# Minibinder variants against a bacterial 3-deoxy-manno-octulosonate-8-phosphatase

The starting design is a 66-residue minibinder modeled against bacterial 3-deoxy-manno-octulosonate-8-phosphatase. All structures and binding outcomes here are computed, and none is measured.

Target sequence: MIKLIVLDVDGTLTDGKLYVTNLGDEMKAFNVKDGLGITQAISQGKEIAIITGKTSQIVTKRCQELGIKEIHQGIKNKIATLDLILEKYSISYDNVAYMGDDLIDLAVMKKCKLAGAPKDSVEEILNISDFISTKNGGDGAVREFIEYILKKENLWNNVVNHFVPTEQ

Starting design: MIVKYLEVDSYEEMVRAIREAIRELKGDVASMQIQLEDEDDDGEEHYVVTLTPKNGEERIFYITVR

The two are predicted to dock like this:
Amino acid sequence: MIKLIVLDVDGTLTDGKLYVTNLGDEMKAFNVKDGLGITQAISQGKEIAIITGKTSQIVTKRCQELGIKEIHQGIKNKIATLDLILEKYSISYDNVAYMGDDLIDLAVMKKCKLAGAPKDSVEEILNISDFISTKNGGDGAVREFIEYILKKENLWNNVVNHFVPTEQ
Amino acid sequence: MIVKYLEVDSYEEMVRAIREAIRELKGDVASMQIQLEDEDDDGEEHYVVTLTPKNGEERIFYITVR
Repeated sequence: MIKLIVLDVDGTLTDGKLYVTNLGDEMKAFNVKDGLGITQAISQGKEIAIITGKTSQIVTKRCQELGIKEIHQGIKNKIATLDLILEKYSISYDNVAYMGDDLIDLAVMKKCKLAGAPKDSVEEILNISDFISTKNGGDGAVREFIEYILKKENLWNNVVNHFVPTEQ
Repeated sequence: MIVKYLEVDSYEEMVRAIREAIRELKGDVASMQIQLEDEDDDGEEHYVVTLTPKNGEERIFYITVR
């Protein structure tokens, strides 16, 4: 049973592009379908964590909006960080689903029970992934991964029923 | 709220300090955040680590990695 879903940000929750201005402002674009998927995974008892090498207030704010409490930015060693998270929850890699798109995720993804990749991931990530999304990063790949997890655990009907009240 | 300030000589020392803080709470940590807030001109990195227990006061560590 998956208890923790770990997500990279750039190239997974986003399209991987850098949007910067001459004044040094930056932008990130997130997919609203990914957002609903995340909030519904949380409602079904899943923990969500992000682990990213970069630091961005934009990411912090997005996580807060979605109710993600495991926010890990500026991370140089993704395995070491995930080990800390696992220790605090008293769970193992057998309880972890991880979606990432590039080489920095390769080593940690190989340790996880379920490795997922957006369609436009680098070849090395695609080759080790148990699940390859039909969507690119930032374009619903995370949503598709979450749906796959919840459906395999027979939890997706709870999500759908929340939005369509039954008459019983 | 419990606030602590630490200076460490490496990223790995920061990881060990965080692990010790988790173990001190004996699994009573509901959530954790590790965030690089800033890097100054000397290359020192300033992290804010927040441990939120299920019961009790939030613990915030301001960690400078030299």

The binder's second strand runs along the edge of a target strand, with I34 and L36 making backbone hydrogen bonds to the target's I71 and Q73. Binder M32 reaches in among target H72, L84, I85 and K88, while binder Q35 hydrogen-bonds to target T60 and Q73.

The binder's first helix lies against a target helix. Its V15, I18 and I22 touch target L84, and its R19 and R23 form salt bridges with target E87. Binder Y11, E45 and Y47 meet the target loop holding G74 and K76. The starting design serves as the first lead, and each variant is built on the current lead.

## 1. L36S

Predicted binding strength for the L36S variant is far lower than for the current lead. On the second strand, serine keeps the backbone bonds and adds a hydrogen bond to target T55, but gives up leucine's contact with target G74. The neighboring Q35 also loses its hydrogen bonds. A small polar group seems a poor substitute for nonpolar bulk here.

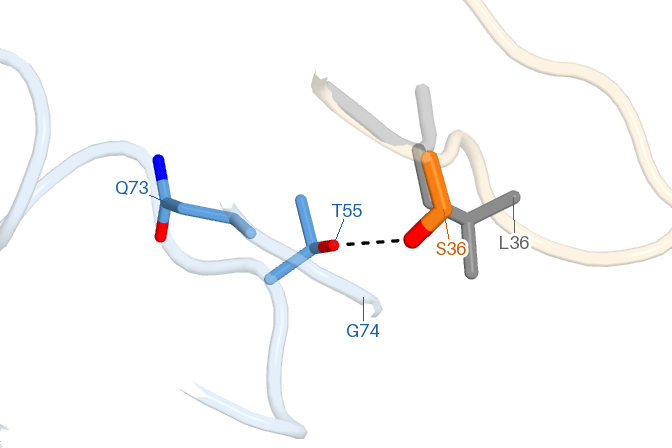
L36S near target T55, Q73 and G74, with the old side chain gray, the new one orange and target residues blue. Dashes in these pictures mark polar contacts in a single prediction; the text follows the consensus of the predictions, so the two can differ.

## 2. S31F+Q33T+T52I+E58P

The S31F+Q33T+T52I+E58P variant is predicted to bind about as well as the current lead, which stays. On the second strand, F31 and T33 touch target K69 and I71, just as their predecessors do. Positions 52 and 58 make no lasting contact before or after, so the interface gains no new partners.

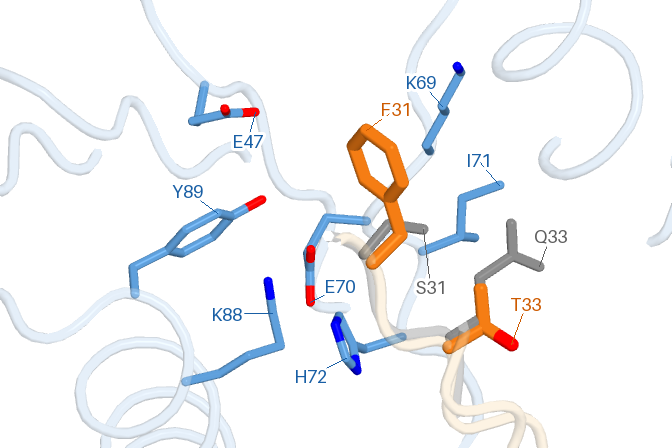
S31F and Q33T with target residues including K69, E70, I71 and H72.

## 3. I18L

Judged against the current lead, the I18L variant's modeled hold on the target is looser. Both isomers touch target L84, but binder Y11 trades target K76 for N77 and T81, and binder A30 loses its backbone bond to target K88. Moving the side-chain branch may change how the binder's helix sits.

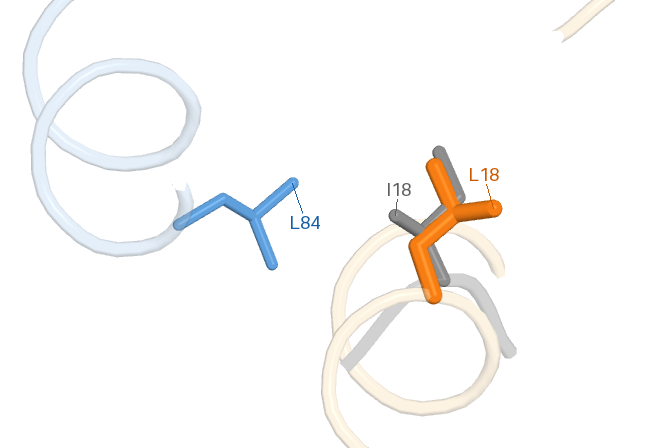
I18L beside target L84.

## 4. E45L

The predicted binding outlook for E45L is positive, and it becomes the current lead. This third-strand replacement gives up a salt bridge with target K76, and leucine only grazes that lysine. The contacts do not explain the gain, though exposed salt bridges often contribute little because water competes for both charges.

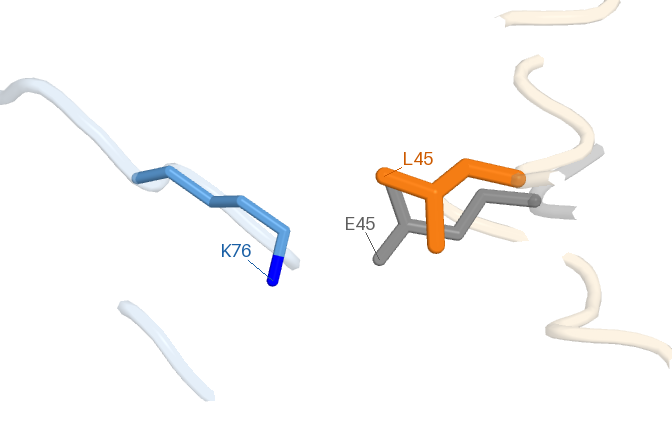
E45L beside target K76.

## 5. Q33M

Computed binding strength for the Q33M variant is higher than for the current lead, so M33 is carried forward alongside L45. Both glutamine and methionine rest against target I71. Methionine offers similar reach without the polar amide, which plausibly suits an isoleucine neighbor better.

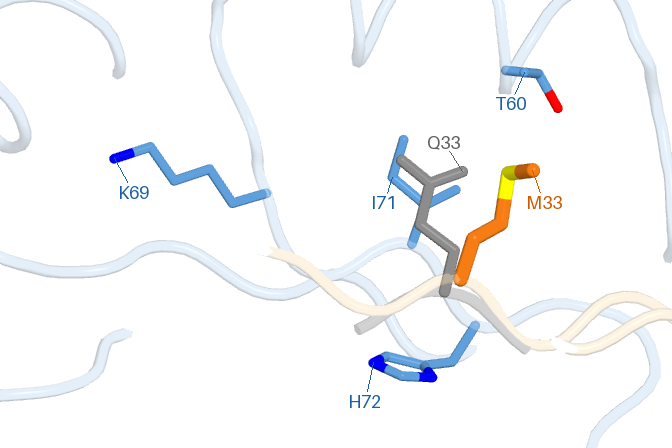
Q33M with target T60, K69, I71 and H72.

## 6. Y11N+R19Y+R23Y+M33V

The Y11N+R19Y+R23Y+M33V variant is predicted to bind much worse than the current lead. On the helix, N11 loses tyrosine's contacts with target K76 and merely brushes N77 and A80. The new tyrosines cannot supply the arginines' salt bridges to target E87, and Y19 also leaves target L84. V33 still touches target I71. The helix seems weakened at both ends, but no single replacement can be blamed.

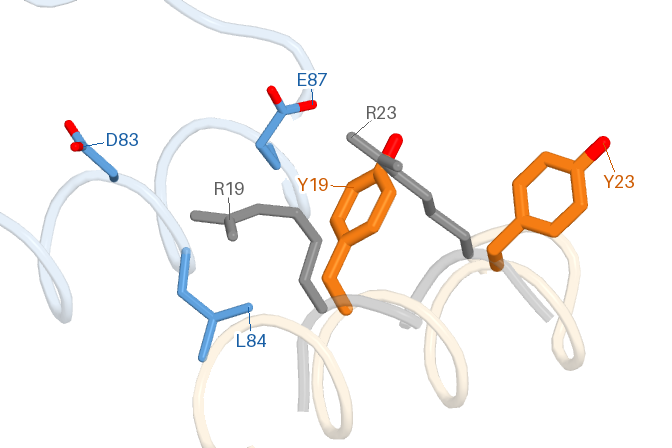
R19Y and R23Y with target D83, L84 and E87.

## 7. R19F+I22V+R23Y+L45M

Against the current lead, the R19F+I22V+R23Y+L45M variant's predicted grip is far looser. F19 still touches target L84 and E87, but neither it nor Y23 can pair with the glutamate's charge. The shorter V22 no longer reaches target L84, and binder V15 loses it too. M45 makes fuller contact with target K76. Lost charge pairing and thinner coverage of L84 are both plausible causes.

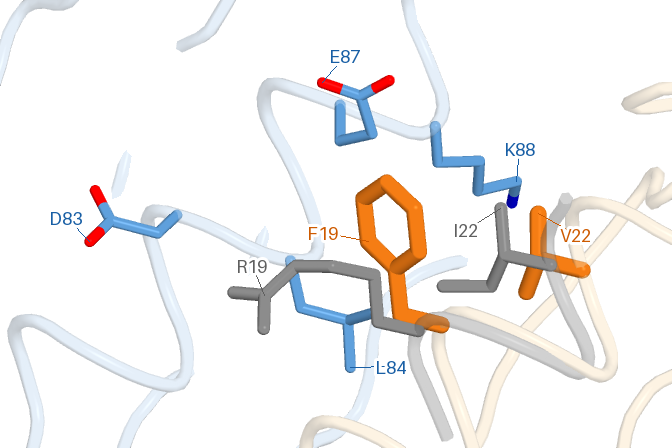
R19F and I22V with target D83, L84, E87 and K88.

## 8. I22F

For I22F, the computed binding outlook is negative relative to the current lead. Phenylalanine touches target L84 and K88 as isoleucine does, yet farther along the helix V15 loses target A80 and R19 loses target L84. The larger ring may nudge the helix out of its fit.

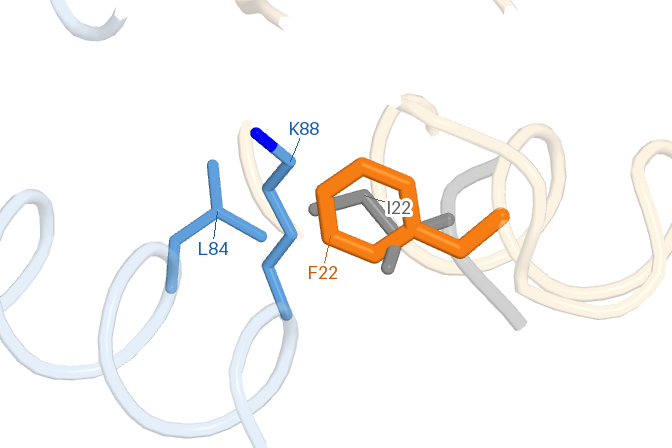
I22F with target L84 and K88.

## 9. R23N+V29W+M33L+L36S

Modeled binding strength for the R23N+V29W+M33L+L36S variant falls far below the current lead's. N23 loses the salt bridge to target E87, W29 touches target K88 without valine's backbone bond, and L33 stays against target I71. S36 loses both target G74 and the backbone pairing with Q73. Given its effect alone, L36S is a likely contributor, though the others may share the cost.

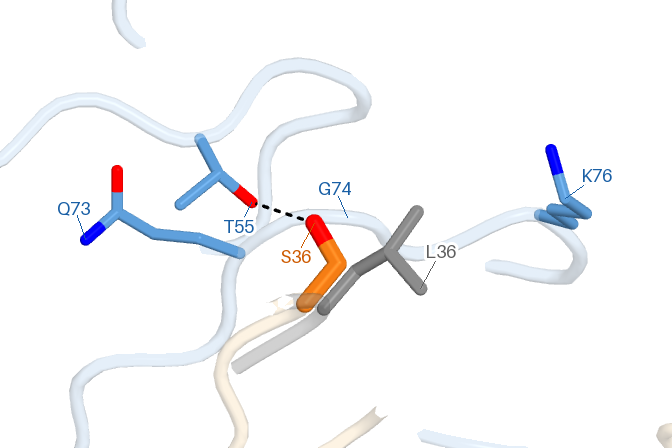
L36S with target T55, Q73, G74 and K76.

## 10. V29I

The V29I variant is expected to bind about the same as the current lead and is not kept. At the start of the second strand, isoleucine still touches target K88, although the backbone bond to it disappears, as does binder M32's contact with it. Either branched side chain seems adequate beside the lysine's hydrocarbon stem.

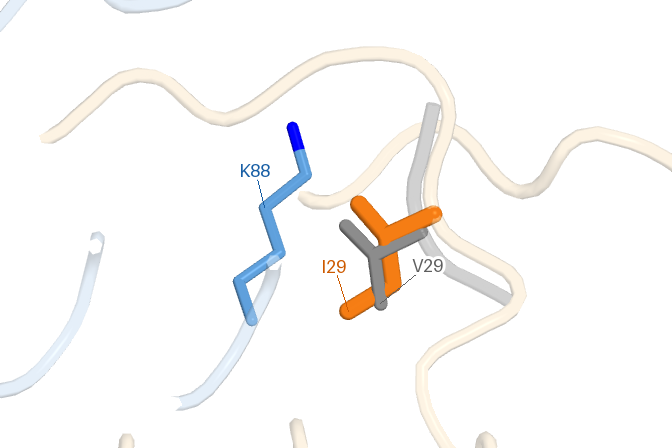
V29I beside target K88.

## 11. S31M

Compared with the current lead, the S31M variant's modeled hold is neither firmer nor looser, so the lead stands. Methionine touches target K69 as serine does, while binder M32 exchanges target K88 for E70. Together with the earlier phenylalanine, this suggests that position 31 accepts very different sizes.

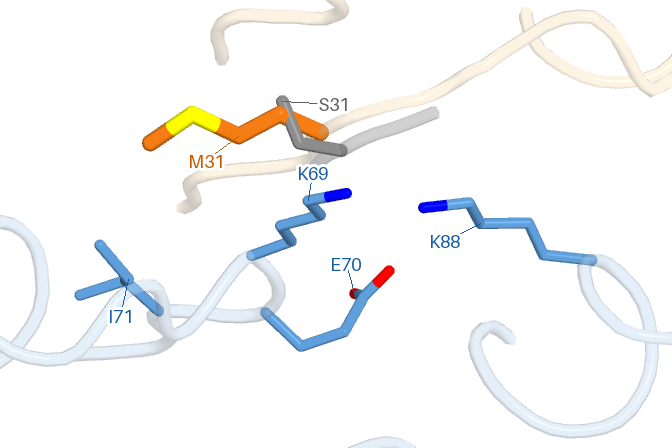
S31M with target K69, E70, I71 and K88.

## 12. Y11F

The predicted binding outlook for Y11F is neutral, leaving the current lead in place. Removing the hydroxyl removes a hydrogen bond to the backbone of target K76. The ring still lies against K76 and N77 and now touches target I75, while binder E12 gains a hydrogen bond to N77. The ring may matter more than its hydroxyl.

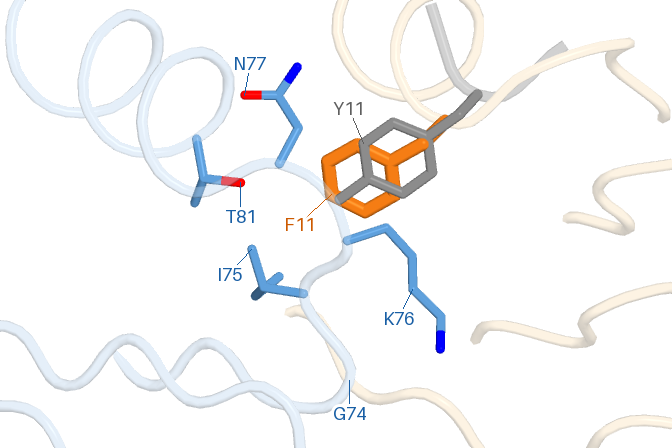
Y11F with target G74, I75, K76, N77 and T81.

## 13. I18M+R23P+V29I+E39K

Binding strength for the I18M+R23P+V29I+E39K variant is predicted to be far lower than for the current lead. M18 keeps target L84, P23 loses target E87, and I29 touches target K88 without the backbone bond. Position 39 has no lasting contact either way. Binder M32 also loses target I85 and K88. Proline lacks the amide hydrogen that helices rely on and may distort this one, but its effect is not isolated.

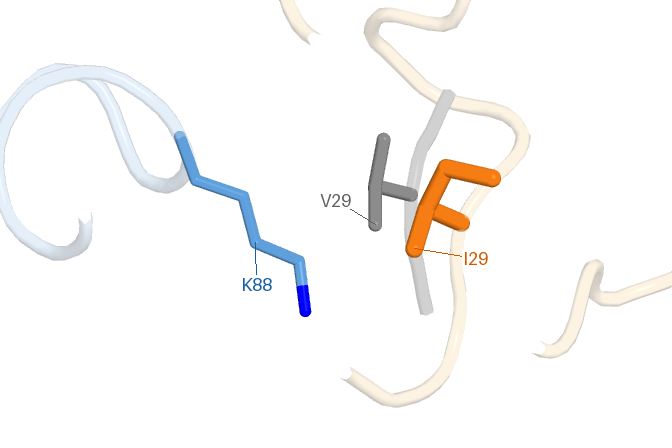
V29I beside target K88.

## 14. R23N

The R23N variant is computed to bind about as well as the current lead, which retains R23. Asparagine loses the salt bridge to target E87 and finds no other partner. Binder R19 still pairs with that glutamate, which may make R23 dispensable. Losing this bridge alone therefore seems insufficient to explain the earlier large drops.

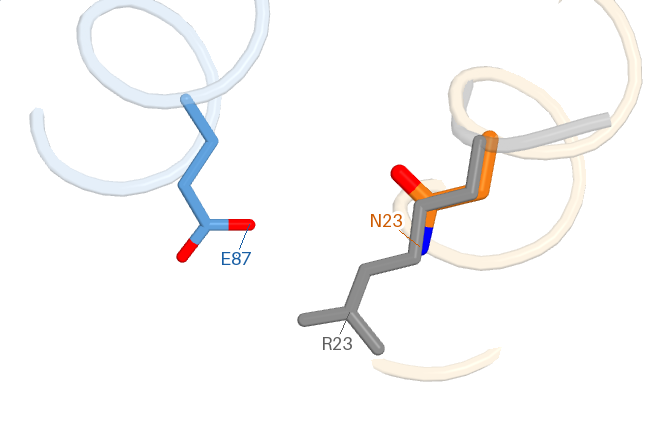
R23N near target E87.

## 15. G27R+V29I+S31M+L36M

Judged against the current lead, the G27R+V29I+S31M+L36M variant's predicted hold is firmer, and the whole set is carried forward. In the loop after the helix, glycine only skims target K88. Arginine lies along target E87 and K88, forming a salt bridge with E87 and a hydrogen bond to its backbone.

I29, M31 and M36 preserve their predecessors' contacts, including that of position 36 with target G74. Since V29I and S31M are each neutral alone, R27 is an appealing explanation, but it cannot be separated from M36 or a combined effect.

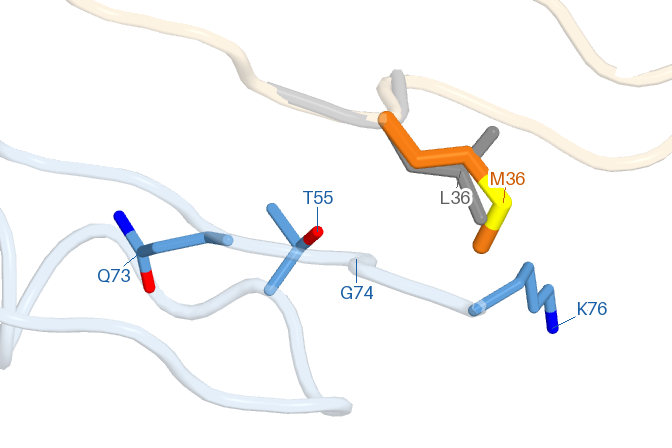
L36M with target T55, Q73, G74 and K76.

## 16. M32I

The modeled binding outlook for M32I is strongly negative against the current lead. Isoleucine keeps the backbone pairing with target K69 and I71 and still touches H72 and K88, but loses E70, L84 and I85. Shorter and branched near the backbone, it apparently cannot fill the space between the target's strand and helix.

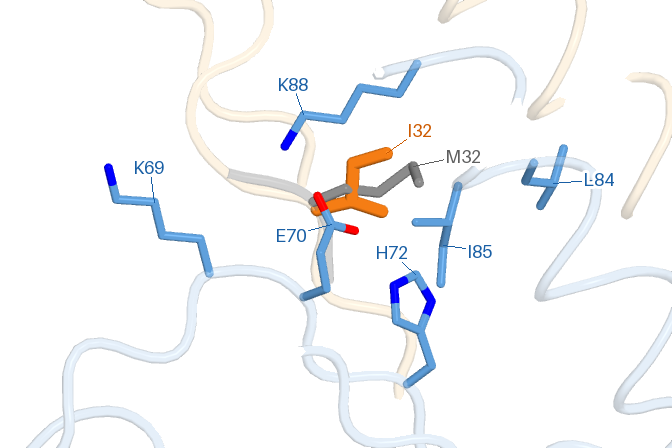
M32I with target K69, E70, H72, L84, I85 and K88.

## 17. M32F

Predicted binding strength for the M32F variant is level with the current lead, so methionine stays. Phenylalanine retains methionine's partners, including target L84 and I85, and adds a hydrogen bond from its backbone to target H72. Binder Q35 loses its hydrogen bonds, with no net cost. Nonpolar reach seems to be what position 32 needs.

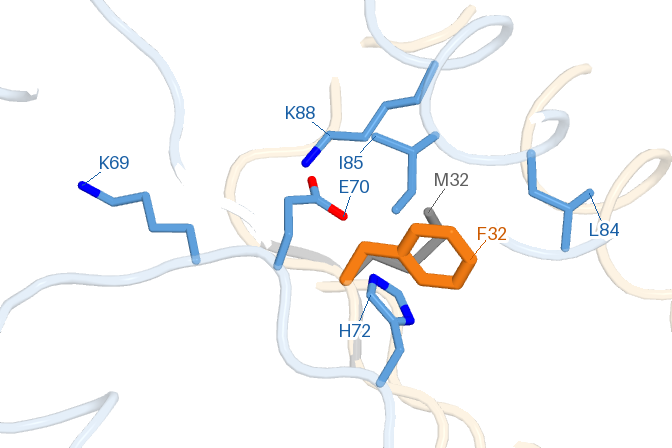
M32F with target K69, E70, H72, L84, I85 and K88.

## 18. A30I+M31L+M32H+I34V

The A30I+M31L+M32H+I34V variant is predicted to bind far worse than the current lead. Its placement on the target is too uncertain to assign contacts. All the replacements fall on the second strand, where M32 meets target L84 and I85, and I34 meets H72 and I75. A more polar histidine and a shorter valine could undermine that packing, but the cause is unresolved.

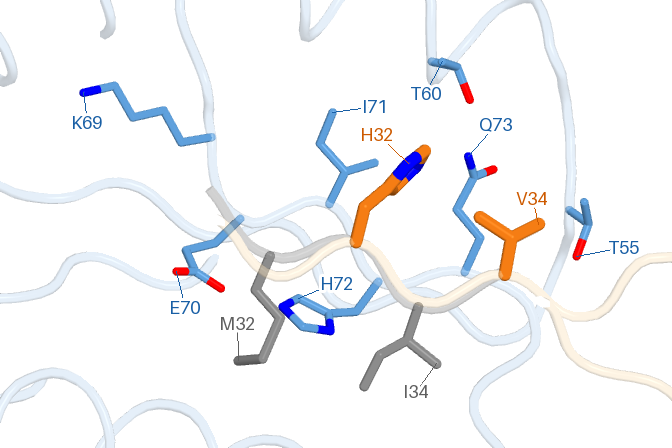
M32H and I34V with target residues including E70, I71, H72 and Q73.

The best design overall is variant 15, which differs from the start by G27R+V29I+S31M+Q33M+L36M+E45L. It is predicted to bind far better than the starting design, with a confidently modeled interface.

Final design: MIVKYLEVDSYEEMVRAIREAIRELKRDIAMMMIQMEDEDDDGELHYVVTLTPKNGEERIFYITVR

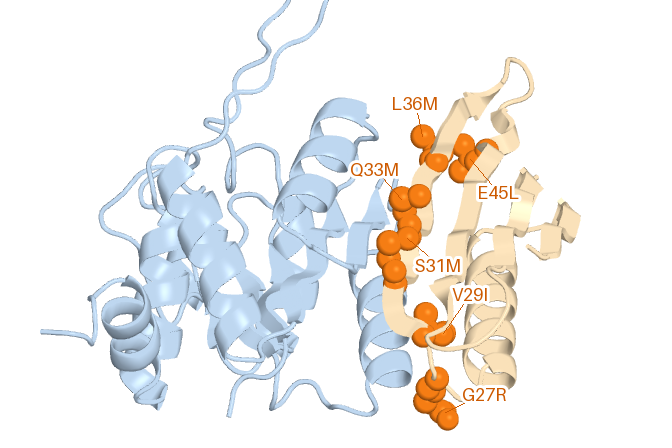
The final complex, with the target pale blue, the binder pale orange and side chains that differ from the start as orange spheres.

## What this target wants from a binder

The predictions favor a strand paired with the target's K69–Q73 edge and supported by nonpolar side chains. Binder position 32 needs enough reach to meet target L84 and I85, which methionine and phenylalanine provide. Methionine is favored over glutamine at 33, against target I71, and leucine or methionine suits 36, over target G74. I34 contributes to the pairing but is never varied alone. Position 31 is permissive, and 29 accepts valine or isoleucine.

On the binder's helix, the predictions favor isoleucine at 18 and 22 against target L84, and an aromatic ring at 11 beside the target's K76 loop. Leucine at 45 is preferred to glutamate despite the lost salt bridge. The best design surrounds target E87 with arginines at 19, 23 and 27, although R23 alone appears expendable and the other two are not tested separately.

The predictions disfavor serine at 36, isoleucine at 32, leucine at 18 and phenylalanine at 22. Combinations that remove both helix arginines or put proline at 23 also fare poorly, though the blame within them remains uncertain.